Researcher: What chemical problem does this site on translation initiation factor IF-2 subunit gamma pose?

Modeller: It mixes exposed tryptophans and aliphatic side chains with arginines and open backbone groups, so a binder has to cover greasy surface without stranding polar atoms. The structures and binding effects here are all computed, and none is an experimental finding.

Researcher: The target sequence is: MHVARSFDINRPGTRPGKMRGGVIGGSIVEGTFSVGDEVEIAPGRRVGEGNKAVWEPIQATISSIQGGGLNLETAHAGGLVGIATKLDPATTTADNLSGQVIARRGELPEIRETIRVDVDLMATMVAGDGEAPEPIHRLRNNEMLMVNVATATSVGVVKNVEKNQATLELRLPICADVGQRVSISRRTGSRWRLIGHATIV

The starting antibody Fv, numbered sequentially along each chain, is: VH: QVQLVQSGAEVKKPGSSVKVSCKASGGTISTYGVSWVRQAPGQGLEWMGGIWPLLELDNYAQKFQGRVTITADESTSTAYMELSSLRSEDTAVYYCARGTNIFNILKNLFDVWGQGTLVTVSS VL: AIRMTQSPSSVSASVGDRVTITCRASQGITKHLAWYQQKPGRAPKLLISTNNYRQSGVPSRFSGGGSGRGFTLTISSLQLEDFATYYCQQNDDLLWTFGQGTKVEIK

Computed backbone of the complex, before any changes:
Amino acid sequence: MHVARSFDINRPGTRPGKMRGGVIGGSIVEGTFSVGDEVEIAPGRRVGEGNKAVWEPIQATISSIQGGGLNLETAHAGGLVGIATKLDPATTTADNLSGQVIARRGELPEIRETIRVDVDLMATMVAGDGEAPEPIHRLRNNEMLMVNVATATSVGVVKNVEKNQATLELRLPICADVGQRVSISRRTGSRWRLIGHATIV
Amino acid sequence: QVQLVQSGAEVKKPGSSVKVSCKASGGTISTYGVSWVRQAPGQGLEWMGGIWPLLELDNYAQKFQGRVTITADESTSTAYMELSSLRSEDTAVYYCARGTNIFNILKNLFDVWGQGTLVTVSS
Amino acid sequence: AIRMTQSPSSVSASVGDRVTITCRASQGITKHLAWYQQKPGRAPKLLISTNNYRQSGVPSRFSGGGSGRGFTLTISSLQLEDFATYYCQQNDDLLWTFGQGTKVEIK
């Protein structure tokens, strides 16, 4: 179940990072949150060093919920909410949680270091000022693509290209379900340019 | 708390190269990207490029493409910027700065800065 | 690359004055804009992210506004410590660019 995605902003005029207990803003996609709920934020933080480093979901407890300028005991899907937690403000400041997924304990989507996708490539790249459109060639093994998933950005290395499918080995894990749409971009010079979309299968 | 400590000031002749170091203390550079920003005397800030070791990604401003190389040594938590074919116009303070958001690098901000390294290019 | 243009280049002001700095982008960047303060001989300091979110320790007299291509930084009641140079920066793509700066000086 997807619940809220991290927004990188509090209310306009609020001092970022000064809010007590750390604050996460977002829209609830499915289900509900209530005050006192134990939640997880994924993929979380990187723990350990070198090749022993792993991603660990961040554990938190909801201390308060605000929606529409009101304090709520429970928030449902379909609204913008602010969720206060007991997290250190340093964890939430400077948009450190933007691109993460928050869910009640045990309800996170799968954390994926590898995804299989159905690819839908555009015919040509979007031209910049003074540039002609360029044809978009097929995906190649070991090619690096920028992958955008909702508010998250990762880099995927292409593997096992078969017809309209490819495997992407991700440098940063994503928290996503089968059926999630992603956008993919290819590097051209110093710019990353959109080349198409894909769907996790 | 993460701090970025840069190597000391340098005086260089035109045509030579300079390599400035940026060491992270109280943290690591592998999880967060490092960018280099320069400021010529009396001038504004200019982003040169950056490296994101965990993503195996680097990127450079077009103005510096071909002259600048940004690298990182994860074992020492140190980033490097090397600028070649120096000209007098390259006289500037060179800052390293840490990016803030590894899961959406498009929203990176520079919240931790090194103290700056003055590079003077004179004949 | 996205060009950022600040105005004015400088402003002379007194303590207590309201100061407004404008930043324009060469294309729409939604709200992907940050503001930095730099004092002489010092590294820049991040003040405001995502157009209007103040960083930890930034006084409430600083506020950001705008969207799309036009943005403002407002200092509602200028204090002695606010005399500095201010830069906007877009973070809408991986080729980050700064405005040329606005110097706020004692009148």

For the first step, do heavy E56M and heavy I102F favour or disfavour binding?

Modeller: They strongly disfavour it in the prediction. M56 still lies against target R171 but cannot form the glutamate's salt bridge. F102 covers target W55 and L172, as the isoleucine does. The lost charge pair is a plausible cause, though the bulkier ring may contribute. The start remains the incumbent, our best so far.

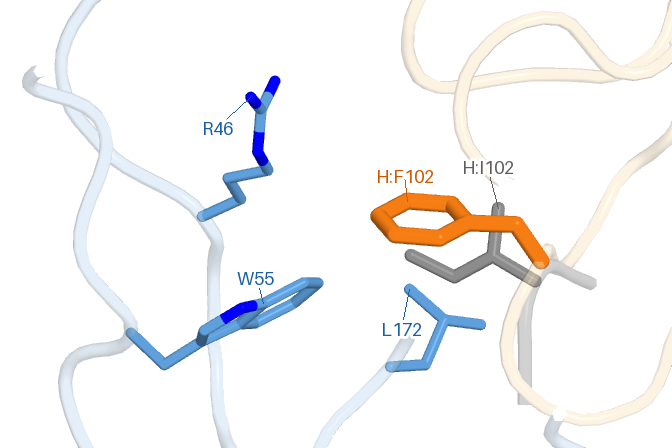
Heavy I102F near target R46, W55 and L172, with the old side chain gray, the new one orange and target residues blue. Only one of the repeated predictions is pictured each time, with dashes for its possible hydrogen bonds; the text follows the consensus of the predictions, so the two can differ.

Researcher: Would heavy I105S make a stronger or weaker binder?

Modeller: Weaker, as modelled. This CDR-H3 isoleucine only grazes target M146 and T153, and serine makes no steady contact. Heavy L106 takes up that patch, but heavy N104 loses its hydrogen bond to the target T151 backbone, so I105 may help hold the loop in shape.

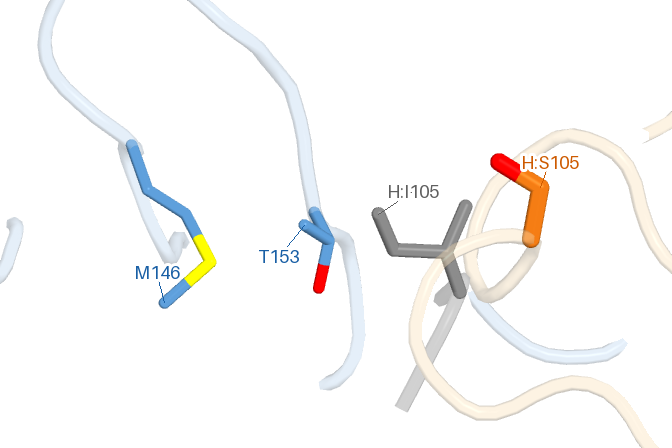
Heavy I105S beside target M146 and T153.

Researcher: Is heavy F103W with light L95M likely to be harmful?

Modeller: Yes, it is predicted to be. F103 nestles among target P43, W55, G99, Q100 and L172, and its backbone hydrogen-bonds to that of target T153. Tryptophan keeps only W55 and L172, suggesting it is too large to seat properly. Light M95 still touches target S190, but heavy N59 loses its bond there, so either edit could be responsible.

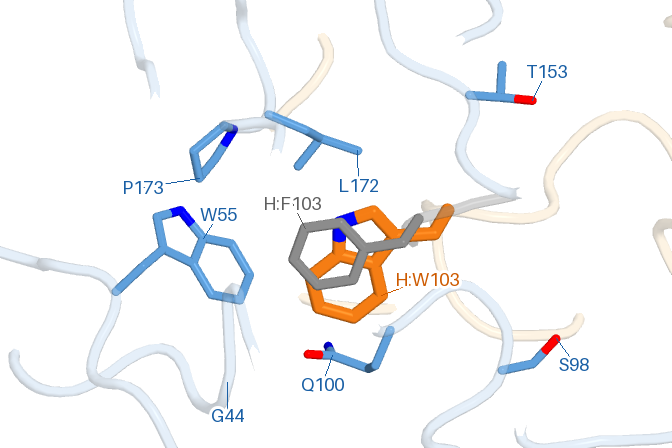
Heavy F103W among target residues including W55, Q100, T153 and L172.

Researcher: I only have budget for improvements. Does heavy L109Q with light L95K qualify?

Modeller: It doesn't; predicted binding goes down. Q109 turns a glancing contact with target D95 into a hydrogen bond, and K95 stays against target S190. However, heavy N59 again loses its S190 bond, and light L94 leaves target W192. A lysine near target R191 may also be unwelcome.

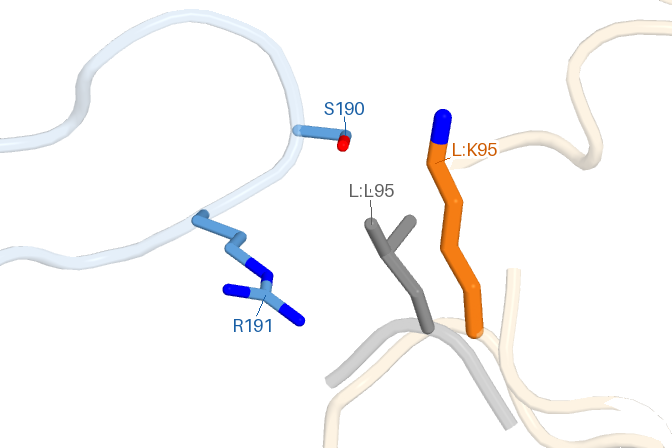
Light L95K beside target S190 and R191.

Researcher: So if I introduce heavy D58R and heavy F103P, does binding go down?

Modeller: Yes, it drops sharply in the model, and the pose shifts. Arginine loses the aspartate's salt bridge and backbone hydrogen bond to target R187, and brings a like charge. Proline lacks the amide hydrogen for backbone pairing and only brushes target S98, T153 and L172. Both could plausibly hurt.

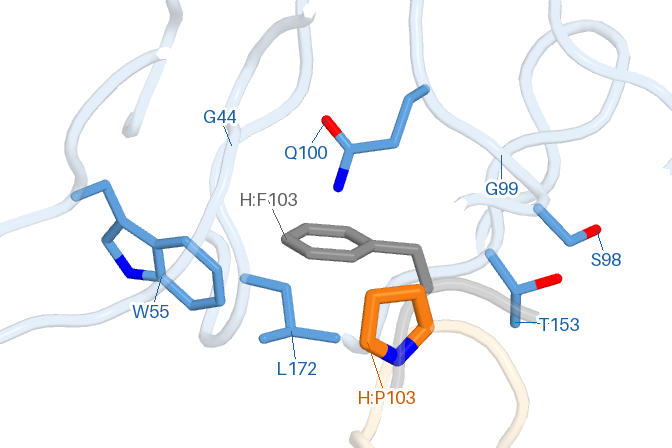
Heavy F103P among target residues including W55, S98, T153 and L172.

Researcher: If the binder carried heavy L55F and light Y53S, would binding get stronger?

Modeller: No, it is expected to weaken. F55 keeps the leucine's contacts with target V155 and L172 and adds R171, while S53 bonds to target R5, which the tyrosine does not steadily reach. But the pose shifts, pulling heavy L54 off target R46 and W55, and heavy L57 off target W192. The new contacts apparently don't repay that.

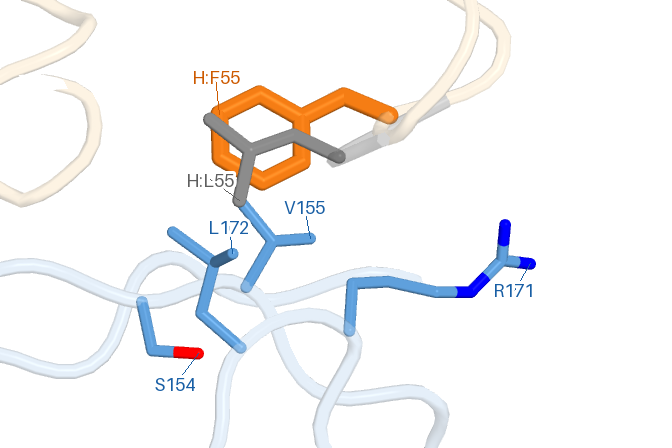
Heavy L55F beside target S154, V155, R171 and L172.

Researcher: Does heavy L57K favour or disfavour binding?

Modeller: The prediction strongly disfavours it. This CDR-H2 leucine rests on target W192, whereas the lysine variant has no reliable placement, so its contacts are unknown. I infer that a positive charge suits this greasy spot near target R187 poorly.

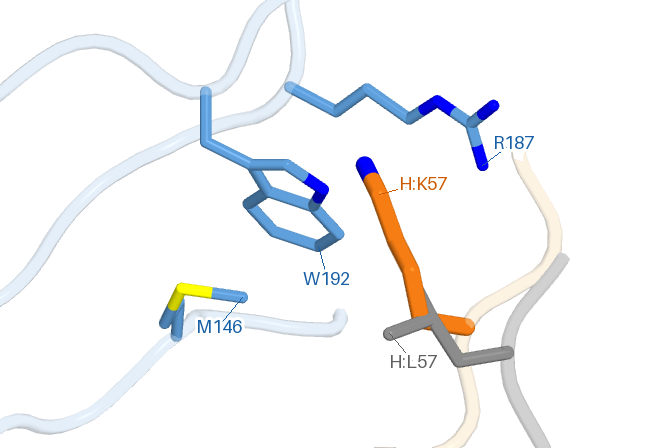
Heavy L57K laid onto the earlier design's pose, near target M146, R187 and W192.

Researcher: Would heavy N104H with light R54H be stronger or weaker?

Modeller: Neither; the prediction is comparable to before. Histidine keeps the asparagine's bond to the target T151 backbone and trades its bond to target T153 for one to S98, so it seems able to fill a similar polar role, although the pose shifts. Light 54 has no steady contact either way. The incumbent stands.

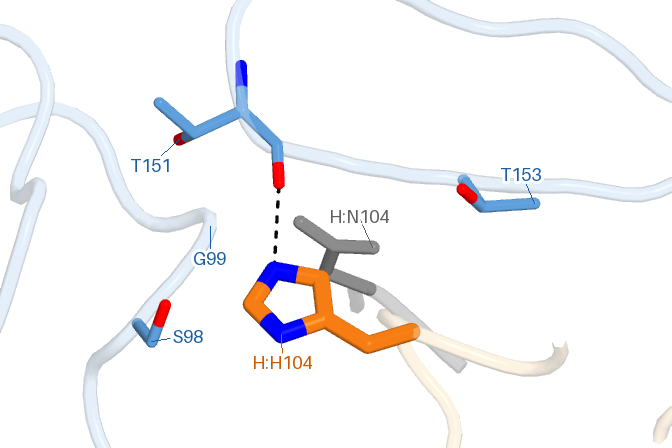
Heavy N104H beside target S98, G99, T151 and T153.

Researcher: Are heavy D58F and light L94M likely to be harmful?

Modeller: No, they are modelled as neutral. F58 gives up the salt bridge to target R187 but keeps the backbone hydrogen bond, suggesting that this charge pair is dispensable. M94 lies more loosely than leucine on target M146 and W192, while heavy L106 gains contact with M146, perhaps compensating.

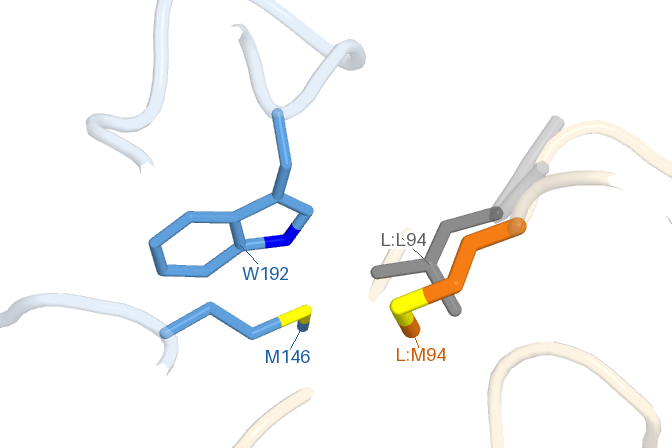
Light L94M beside target M146 and W192.

Researcher: Does heavy F103L with light S56A earn a place in my budget?

Modeller: It doesn't; computed binding is flat. Leucine loses target L172 but keeps P43, W55, G99, Q100 and the backbone bond to T153. Light 56 makes no steady contact before or after. Unlike tryptophan and proline, leucine preserves the backbone pairing, which may matter more than an aromatic ring.

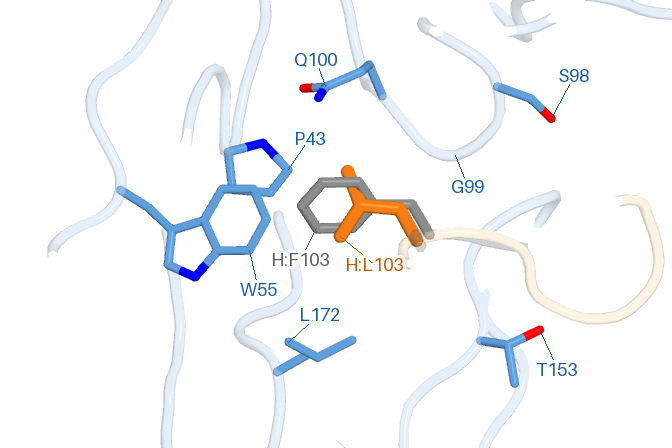
Heavy F103L among target residues including P43, W55, Q100, T153 and L172.

Researcher: If I introduce heavy L54E and heavy T100P, does binding go down?

Modeller: Yes, the predicted drop is large. In the incumbent, L54 lies on target R46, W55 and L172, and T100 on target A94. The variant cannot be placed with confidence. Burying a carboxylate could be costly, and proline could distort CDR-H3, but this step cannot separate the two.

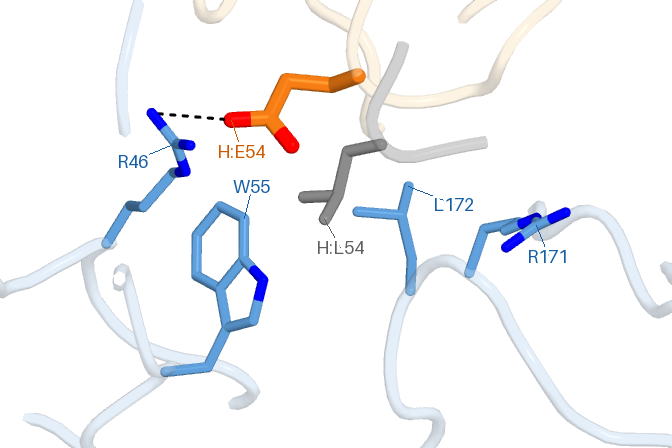
Heavy L54E near target R46, W55, R171 and L172.

Researcher: With heavy N101Y, would binding get stronger?

Modeller: No, it is expected to stay about the same. Asparagine hydrogen-bonds to the backbone of target D95 and S98, while tyrosine lies against target W55 and N96. The added packing seems to offset the lost bonds.

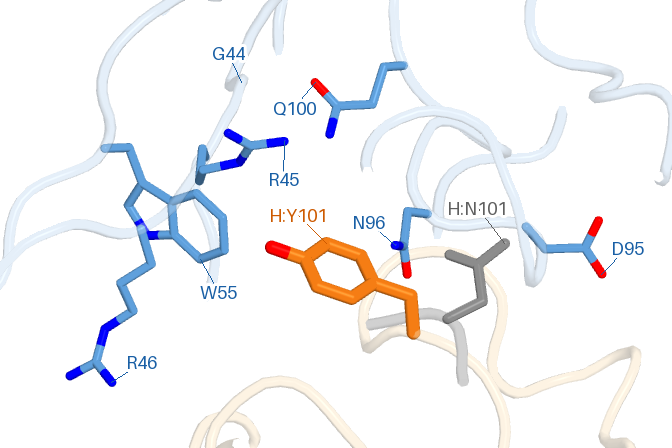
Heavy N101Y among target residues including W55, D95 and N96.

Researcher: Do heavy L54I and light D93N favour or disfavour binding?

Modeller: They favour it in the prediction, and this becomes the incumbent. Isoleucine keeps the leucine's contacts with target R46, W55 and L172. Light D93 has no steady partner, but asparagine can donate a hydrogen bond and forms one with the target W192 backbone. Heavy I105 also settles onto target T153, though light L94 leaves W192. Neither edit can take sole credit.

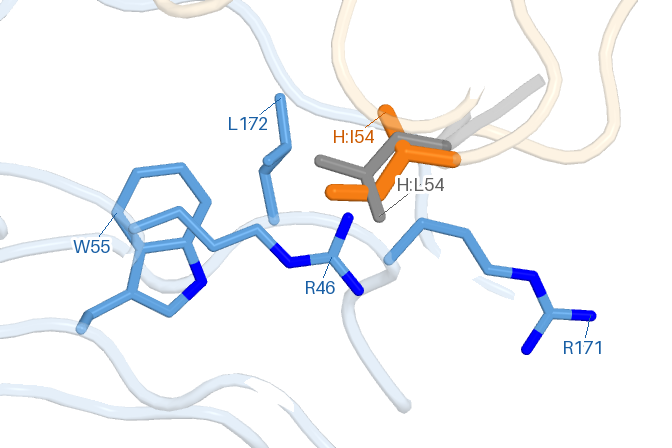
Heavy L54I beside target R46, W55, R171 and L172.

Researcher: On that incumbent, would heavy L57Y with heavy N59Y be stronger or weaker?

Modeller: Much weaker, as modelled. Y57 keeps target W192, adds a hydrogen bond to it and reaches R187. Y59 merely leans on target S190, losing the asparagine's bond to its backbone. Light N93 loses its new bond too. Two large rings may crowd this corner.

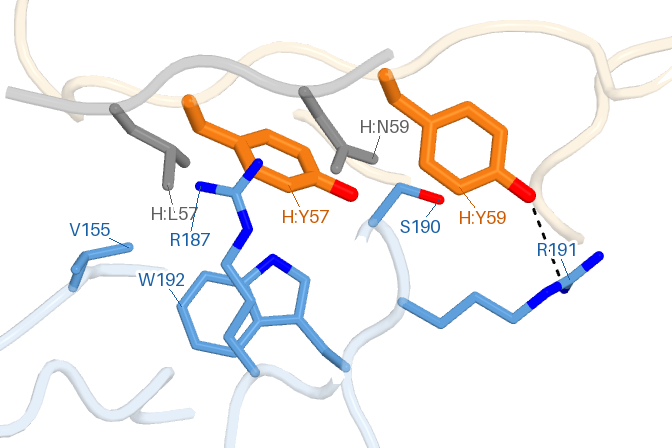
Heavy L57Y and heavy N59Y near target V155, R187, S190, R191 and W192.

Researcher: Is heavy T100S likely to be harmful?

Modeller: No, it is predicted to help, and it is carried forward. In the incumbent, threonine only skims target A94 and N96. Serine sits against A94 and bonds to its backbone, while its own backbone bonds to N96. Removing the methyl probably permits a closer approach, although heavy N101 loses its bond to target D95.

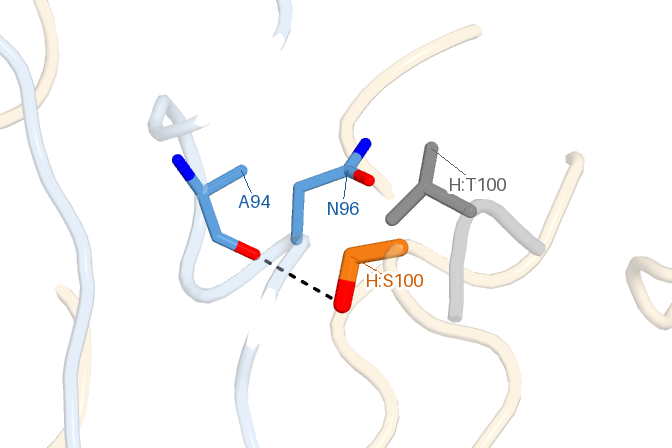
Heavy T100S beside target A94 and N96.

Researcher: Does heavy S30Y with light Q55L qualify for my budget?

Modeller: It qualifies; computed binding goes up, giving a new incumbent. Heavy S30 by now scarcely reaches target R46, whereas tyrosine lays its ring against it. Light Q55 only brushes target T93 and A94, while leucine rests on A94, a natural nonpolar partner. Light N93 also gains contact with target R191. Either edit, or both, may supply the gain.

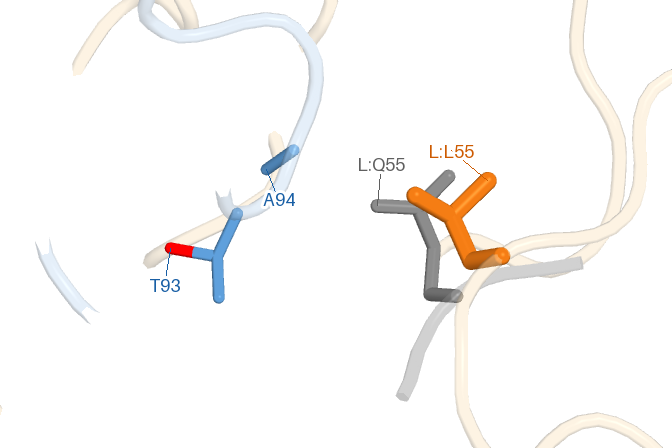
Light Q55L beside target T93 and A94.

Researcher: So if I introduce light Y53F, does binding go down?

Modeller: No, it holds steady in the model. Both rings lie against target R5 and F7, so the hydroxyl appears to add little. The incumbent keeps its tyrosine.

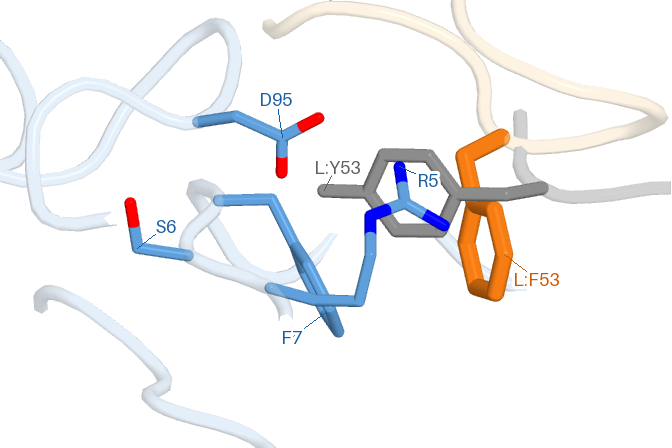
Light Y53F beside target R5, S6, F7 and D95.

Researcher: Which design is best overall?

Modeller: The one carrying heavy S30Y, L54I and T100S with light Q55L and D93N. It is predicted to bind far better than the start, with a confidently modelled interface. Its sequence is: VH: QVQLVQSGAEVKKPGSSVKVSCKASGGTIYTYGVSWVRQAPGQGLEWMGGIWPILELDNYAQKFQGRVTITADESTSTAYMELSSLRSEDTAVYYCARGSNIFNILKNLFDVWGQGTLVTVSS VL: AIRMTQSPSSVSASVGDRVTITCRASQGITKHLAWYQQKPGRAPKLLISTNNYRLSGVPSRFSGGGSGRGFTLTISSLQLEDFATYYCQQNDNLLWTFGQGTKVEIK

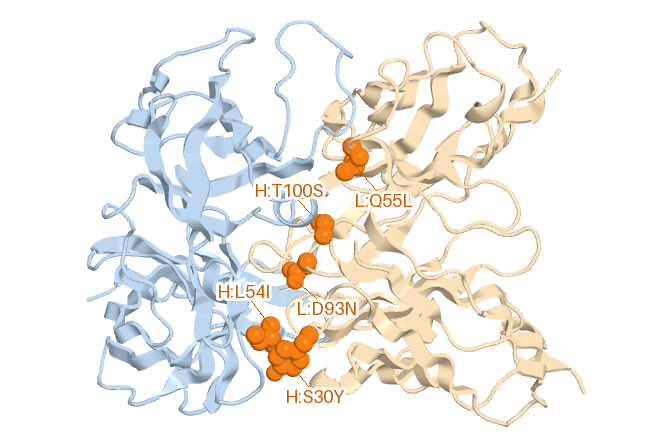
The final complex, with the target pale blue, the binder pale orange and side chains that differ from the start as orange spheres.

Researcher: What does this target want from a binder?

Modeller: The predictions favour a hydrophobic centre over target W55, V155, L172 and W192, supplied by aliphatic residues at heavy 54, 55, 57 and 102. Heavy 103 suits phenylalanine or leucine, with its backbone paired to target T153, and heavy 105 does better as isoleucine than serine.

Around that centre, they favour a small serine at heavy 100, a hydrogen-bond donor at heavy 104, and asparagines at heavy 59 and light 93 to meet the target's backbone. The best design also keeps heavy E56 against target R171, and covers target R46 with heavy Y30 and target A94 with light L55, though these are never tested singly.

The clearest thing to avoid is lysine at heavy 57. Paired edits also warn against prolines in CDR-H3, arginine at heavy 58, glutamate at heavy 54, and extra bulk at heavy 103 or across CDR-H2. In these predictions, a new contact is often a poor bargain when neighbouring residues lose theirs.